Side-chain changes in a nanobody directed at a barnase inhibitor

The site on this barnase inhibitor from Gammaproteobacteria posed a mixed chemical problem. Acidic side chains lay among alanines on its helices, while adjoining loops carried tryptophan, leucine, proline and lysine, so a binder had to cover nonpolar surface without stranding charges away from water or a partner. All structures and shifts in binding described here were computed, and none was checked by experiment.

Target sequence: MKHLGLDLRPGIVRLEDPLDADAVVERLAAAGFCAVRVDRAPVFDRETLMHALYQALQLPAWFGFNLDALADALAALEAINGRRWVLVFQDFTVLEDSDPELAETFCEIVDEACALPKAGLVAAVLLAGRT

Starting nanobody: EVKLVESGGGLVQPGGSLRLSCAASGSISSLYNVGWYRQTPGKQRDLVADIFRFGLIRYGDSVKGRFTISRDNTKNTVYLQMNSLKPEDTAVYYCYGIDSRGNEYWGQGTQVTVSS

The predicted pose of the binder on its target:
Amino acid sequence: MKHLGLDLRPGIVRLEDPLDADAVVERLAAAGFCAVRVDRAPVFDRETLMHALYQALQLPAWFGFNLDALADALAALEAINGRRWVLVFQDFTVLEDSDPELAETFCEIVDEACALPKAGLVAAVLLAGRT
Amino acid sequence: EVKLVESGGGLVQPGGSLRLSCAASGSISSLYNVGWYRQTPGKQRDLVADIFRFGLIRYGDSVKGRFTISRDNTKNTVYLQMNSLKPEDTAVYYCYGIDSRGNEYWGQGTQVTVSS
């Protein structure tokens, strides 16, 4: 897969450089991914995480807003026009600091979904923030 | 390791019903995804129905409303209830599963023939 200098492996990808999430989304789109920024508003707890994912992934109205529903939704996610999904977080440390158990569980869910043979989700890119 | 064994295929007339079973040798509740694909000669395997680990169910467009997938974890079995069968449902039906490590499992297939 081309990623224009990004080392995009399946699952959680942590980048240490202070990159701008919107710029990363544009580079991933140019490389053939369906890339979306999740944390346009701050993500710091279960409600804000679920709402952000619901909006970014355009999940259907029956989405249950819980971790089990999220695990199934990510596993069932399908490519759009042959473009597989990549999630981008500008600053995932906001969630890690406020709810570290939720952050860990989310990463596990992403890793498991990305490992599936017909996975529509490739990765979640966690940026170090701008500063 | 999981082995999947289908049963319940056969010959049925149009408008009839048939129930397929898929027995798993491992815990079926630990599979990420389990379900049914079908294949007609010269074509790709198409999704019929599957169920995800926490209960999300998908159906193929051509079977929605007529087929029902269910799972019985105590019997380690997945079922496909097929109602209002049509000649175009004639195919080999395969049980399919994926575990948490991404390994795929396929059954040997069972023939379903819808014909008068």
């Amino acid at each position: 897969m081309k990623h224009l200098g990004l080392d995009l492996r399946p699952g959680i990808v942590r980048l240490e450089d202070p990159l701008d999430a919107d710029a990363v989304v544009e580079r991933l789109a140019a490389a053939g991914f369906c890339a979306v920024r999740v944390d346009r508003a701050p993500v710091f707890d279960r409600e804000t995480l679920m709402h952000a994912l619901y909006q970014a992934l355009q999940l259907p109205a029956w989405f249950g807003f819980n971790l089990d529903a999220l695990a199934d939704a990510l596993a069932a996610l399908e490519a759009i026009n042959g473009r597989r999904w990549v999630l981008v977080f500008q600053d995932f440390t906001v969630l890690e600091d406020s709810d570290p158990e939720l952050a860990e569980t989310f990463c596990e869910i992403v890793d498991e979904a990305c490992a599936l043979p017909k996975a529509g989700l490739v990765a979640a890119v966690l940026l170090a923030g701008r500063t | 390791e999981v082995k999947l064994v289908e049963s319940g295929g056969g010959l049925v007339q149009p408008g009839g019903s048939l129930r397929l079973s898929c027995a798993a040798s491992g815990s079926i509740s630990s599979l990420y995804n389990v379900g049914w694909y079908r294949q007609t000669p010269g074509k790709q395997r198409d999704l019929v129905a599957d169920i995800f680990r926490f209960g999300l169910i998908r159906y193929g467009d051509s079977v929605k409303g007529r087929f029902t997938i269910s799972r019985d974890n105590t019997k380690n079995t997945v079922y496909l209830q097929m109602n209002s069968l049509k000649p175009e449902d004639t195919a080999v039906y395969y049980c399919y599963g994926i575990d948490s490590r991404g390994n795929e499992y396929w059954g040997q297939g069972t023939q379903v023939t819808v014909s008068s």

Residues were numbered sequentially along each chain, not by an antibody scheme. In the starting model, the binder's CDR2 loop gathered around target D72, CDR1 lay against E112 and L116, and CDR3 reached P117. Each mutant was made from, and compared with, the best design up to that point, called the parent sequence.

The first mutant changed Y to L at position 32 in CDR1, and the result was improved predicted binding. The tyrosine had rested against target A75, E112 and L116 and hydrogen-bonded to E112. Leucine kept only the packing on E112 and L116, but binder R53 gained a salt bridge to E112, and binder I98 reached L116. A less bulky side chain may have let these neighbours settle closer. The change was kept.

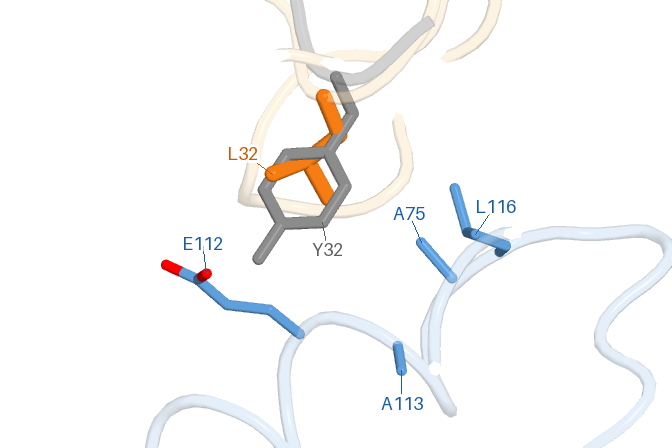
Y to L at position 32, with the old side chain gray, the new one orange, and target A75, E112, A113 and L116 blue. Dashes in these pictures mark polar contacts in a single prediction; the text goes by what most predictions agree on, which may be fewer bonds.

In comparison to the parent sequence, a mutant carrying F to L at position 54 in CDR2 and E to K at position 104 in CDR3 showed a large loss of predicted affinity. F54 had covered target D68, A71 and D72, its backbone bonded to D72, and E104 had lain against target P117. The mutant could not be placed reliably, so the cost of losing the ring could not be separated from that of reversing the charge. Both changes were dropped.

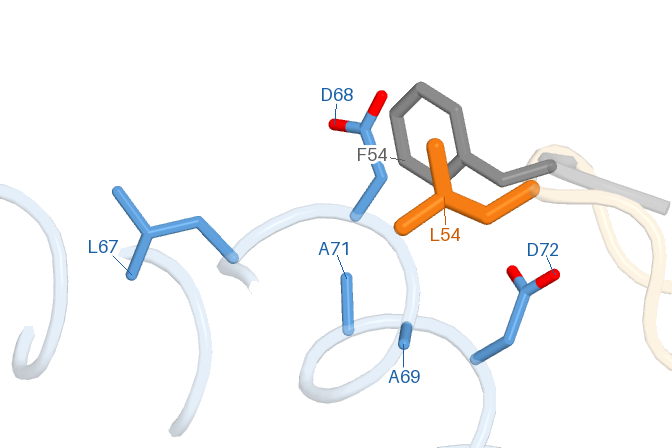
F to L at position 54, overlaid on the parent pose beside target D68, A71 and D72.

Changing R to L at position 101 and G to F at position 102, both in CDR3, gave stronger predicted binding than the parent sequence. Both original residues had only grazed the target. L101 made no lasting contact, whereas F102 lay against target E112, A115 and L116. Target K118 also gained packing from framework Y37 and a salt bridge from binder E104. The broader interface may have helped, though neither change could be credited alone. Both were carried forward.

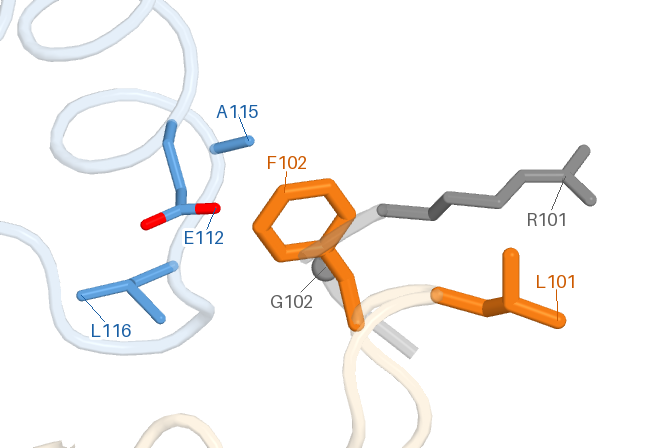
R to L at position 101 and G to F at position 102, with target E112, A115 and L116.

With F to N at position 52 in CDR2 and F to M at position 102, the modelled complex seemed far more loosely bound. F52 had covered target D72, A75 and A76, and F102 the patch around A115. No dependable pose emerged. A small polar amide would plausibly suit the two helical alanines poorly, but its effect was not isolated. The parent sequence stood.

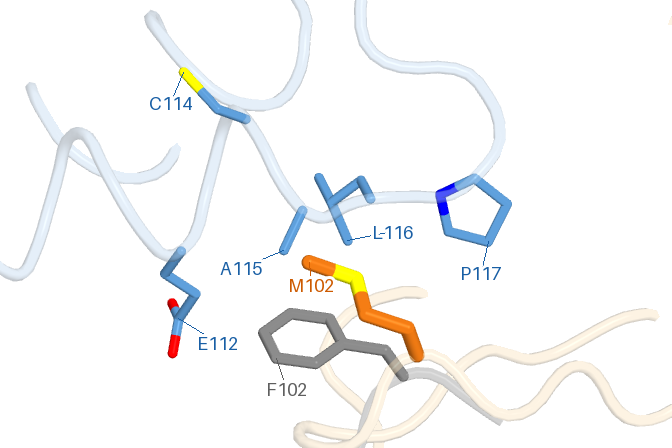
F to M at position 102, overlaid on the parent pose near target E112, A115 and L116.

The next mutant combined L to M at position 32 with I to E at position 98 in CDR3, and the net prediction was improved binding. Methionine preserved the contacts with target E112 and L116. Glutamate lay against target L116 and P117, as isoleucine had, and added a hydrogen bond to the K118 backbone, which a hydrocarbon side chain cannot make. Binder S100 now met E112, while F102 left E112 and L116, reached P10 and formed a backbone-to-backbone hydrogen bond with A115. The salt bridge from binder E104 to K118 was lost. The new hydrogen bonds may have outweighed these losses, and the pair was retained.

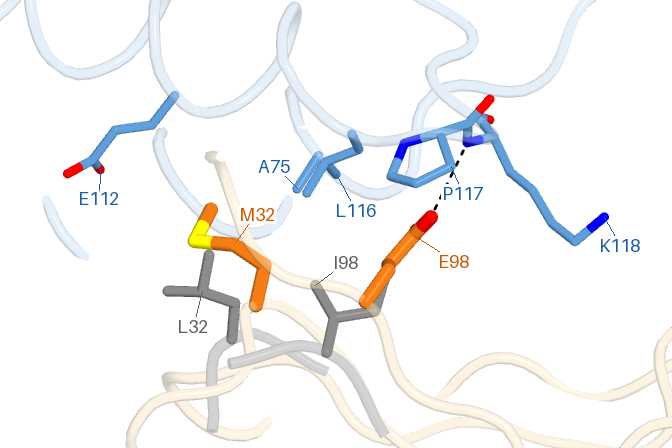
L to M at position 32 and I to E at position 98, with target A75, E112, L116, P117 and K118.

Relative to this new parent sequence, the binder carrying S to L at position 100 in CDR3 showed a steep fall in predicted affinity. Serine had sat against target E112, and the mutant had no trustworthy pose. A larger, nonpolar side chain may have crowded that carboxylate. Serine was kept.

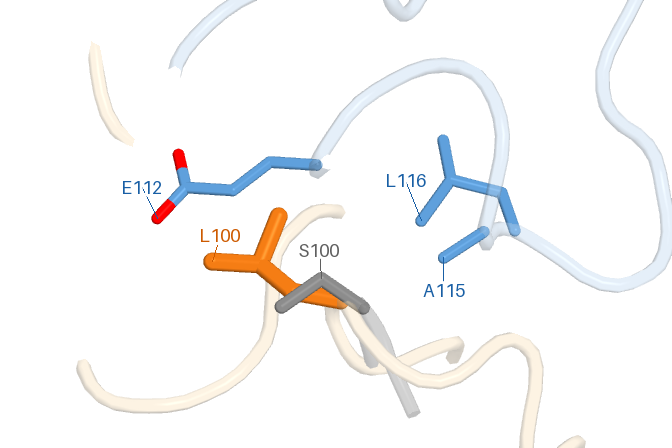
S to L at position 100, overlaid on the parent pose with target E112, A115 and L116.

Returning F to G at position 102 gave predicted binding about equivalent to that of the parent sequence. The packing on target P10 and A115 and the backbone bond to A115 disappeared, leaving glycine only brushing A115 and P117. The contacts did not explain why this cost so little. F102 stayed.

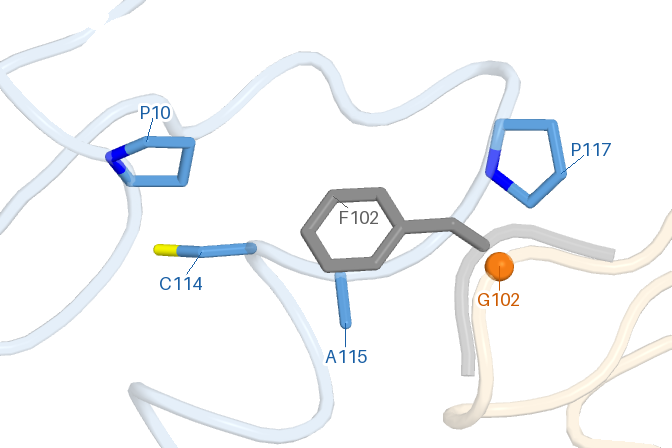
F to G at position 102, with target P10, C114, A115 and P117.

With F to L at position 102 and E to Y at position 104, the computed complex seemed more loosely bound. Leucine kept both interactions with target A115 but lost P10. Tyrosine lay on target P117 as glutamate had, and framework W106 lost touch with target K118. Because glycine had been tolerated at 102, removing an acid near K118 was the likelier cause, though this was not tested alone. Neither change was adopted.

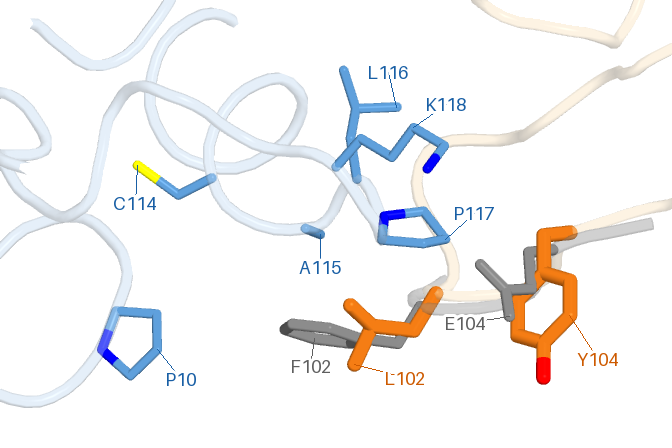
F to L at position 102 and E to Y at position 104, with target P10, A115, P117 and K118.

For F to N at position 54, the outcome was much poorer predicted binding. The ring had spanned target D68, A71 and D72, and no reliable arrangement was found without it. This single change suggested that the helix there needed a broad nonpolar cover, which asparagine could not supply. It was discarded.

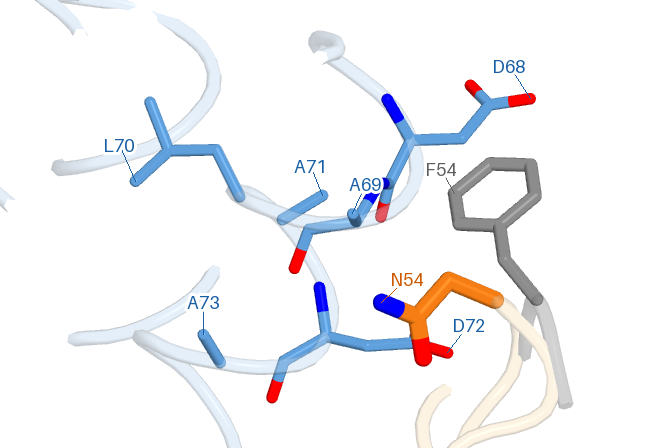
F to N at position 54, overlaid on the parent pose along target D68 to A73.

Compared with the parent sequence, the binder carrying D to E at position 99 in CDR3 showed essentially no change in predicted affinity. Either acid only skimmed target A115, L116 and P117. New hydrogen bonds from binder S100 and L101 to the backbones of target E112 and A115, respectively, brought no evident benefit, and D99 remained.

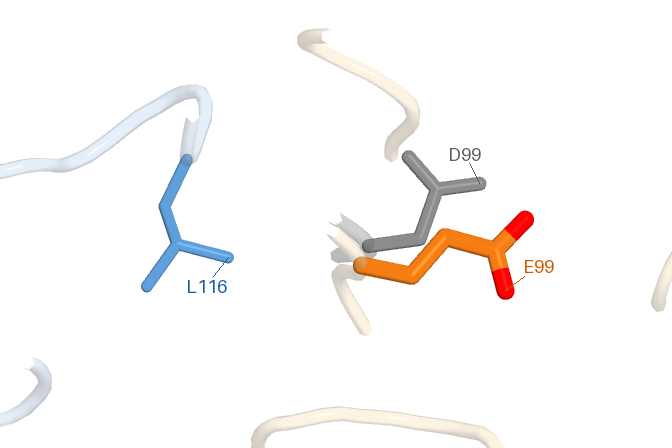
D to E at position 99, with target L116.

Set against the parent sequence, F to Y at position 102 was predicted to be roughly equivalent. Tyrosine kept the packing and backbone bond at target A115 but lost P10, while binder M32 and W106 lost contact with E112 and K118, respectively. The result fitted a permissive position, and the change was not taken up.

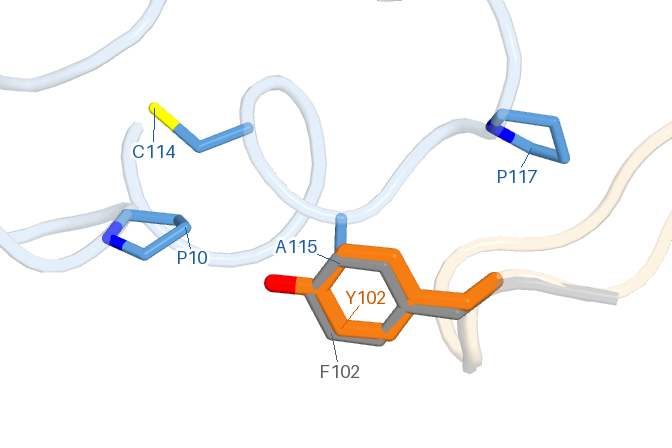
F to Y at position 102, with target P10, C114, A115 and P117.

With G to L at position 55 in CDR2, the modelled complex appeared much less tightly bound. The glycine backbone had hydrogen-bonded to target D72, and the mutant's placement was uncertain. A side chain here may have clashed with the helix or distorted the turn presenting that bond. Glycine was retained.

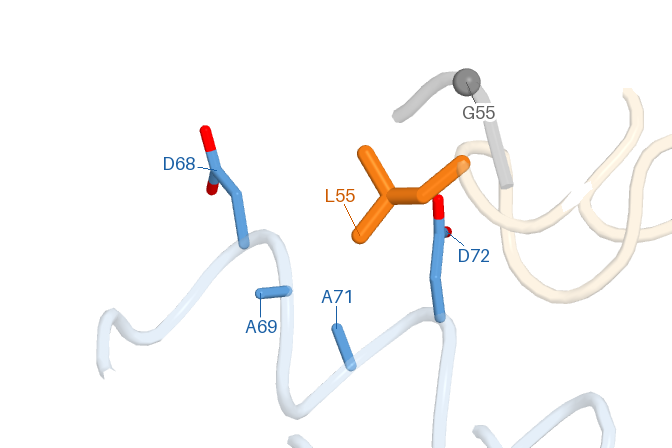
G to L at position 55, overlaid on the parent pose with target D68, A69, A71 and D72.

Pairing G to K at position 55 with E to F at position 98 resulted in far poorer predicted binding. G55 had bonded to target D72, and E98 to the backbone of target K118. No convincing pose was obtained. Lysine may have disturbed the turn despite its complementary charge, and a phenyl ring could not replace the carboxylate's hydrogen bond, so either could have contributed. Both were rejected.

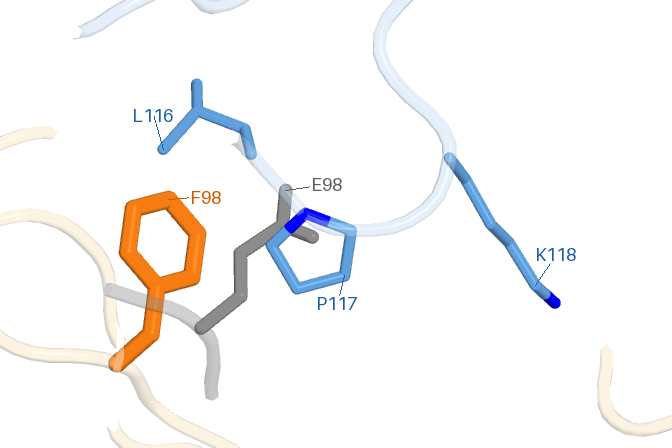
E to F at position 98, with target L116, P117 and K118.

In comparison to the parent sequence, the binder carrying L to E at position 56 in CDR2 lost much of its predicted affinity. Leucine had nestled against target W62 and D72, with a backbone bond to D72. The mutant could not be positioned with confidence, but glutamate probably gave up nonpolar contact with the tryptophan and set like charges side by side. L56 stayed.

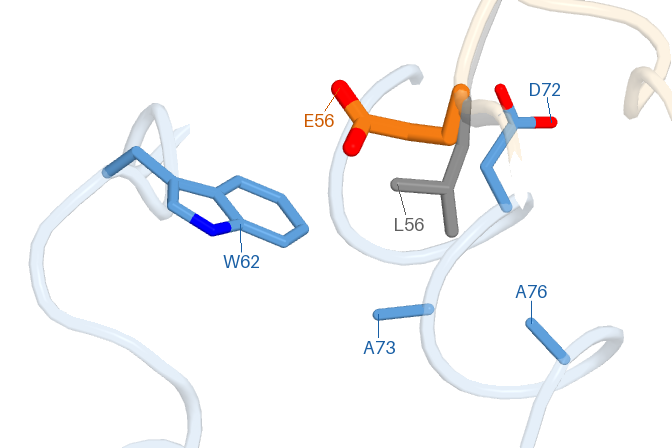
L to E at position 56, overlaid on the parent pose with target W62, D72, A73 and A76.

Changing M to L at position 32 and R to I at position 53 in CDR2 made predicted binding far weaker than that of the parent sequence. M32 had touched target E112 and L116, while R53 had linked D72, through its backbone, to E112, through a salt bridge. No settled pose resulted. Since leucine had served at 32 earlier, loss of the arginine was the more probable cause. The pair was dropped.

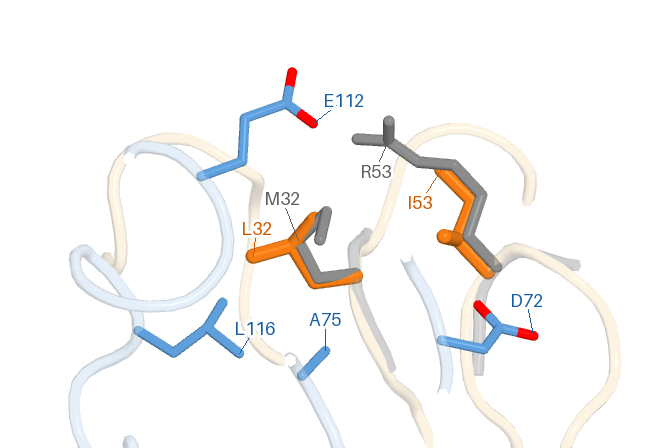
M to L at position 32 and R to I at position 53, overlaid on the parent pose with target D72, A75, E112 and L116.

The best design was therefore the fifth mutant, which differed from the start by Y to M at position 32, I to E at 98, R to L at 101 and G to F at 102. Its interface was modelled with confidence, and its predicted binding was far better than that of the starting nanobody.

Final sequence: EVKLVESGGGLVQPGGSLRLSCAASGSISSLMNVGWYRQTPGKQRDLVADIFRFGLIRYGDSVKGRFTISRDNTKNTVYLQMNSLKPEDTAVYYCYGEDSLFNEYWGQGTQVTVSS

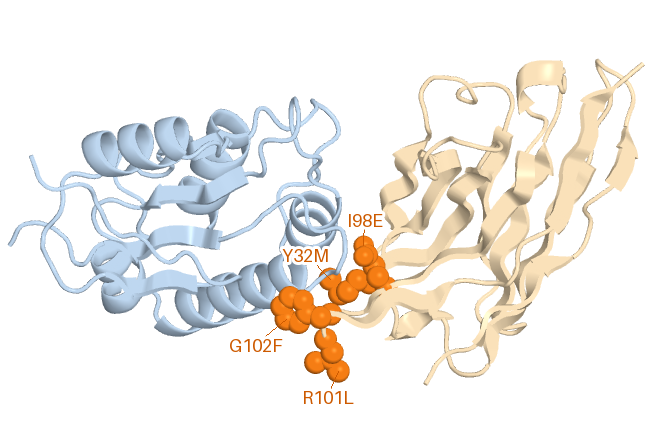
The final complex, with the target pale blue, the binder pale orange, and side chains that differ from the start as orange spheres.

Overall, the predictions favored an intact CDR2, with the backbone of binder positions 53 to 56 bonded to target D72. The preferred residues were phenylalanine at 52 and 54 over the helix, arginine at 53 facing target E112, glycine at 55, and leucine at 56 beside target W62, although 52 and 53 were varied only in pairs. Binder R58 formed a salt bridge with target E78 and was never varied. Toward target E112 to K118, the models favored leucine or methionine at binder position 32, a small residue at 100 and, on the evidence of paired changes, glutamates at 98 and 104. Position 99 accepted either acid, and 102 accepted glycine or an aromatic ring. The predictions argued against replacing the CDR2 rings with small polar groups, adding bulk at 55 or 100, or placing an acid at 56 next to target D72.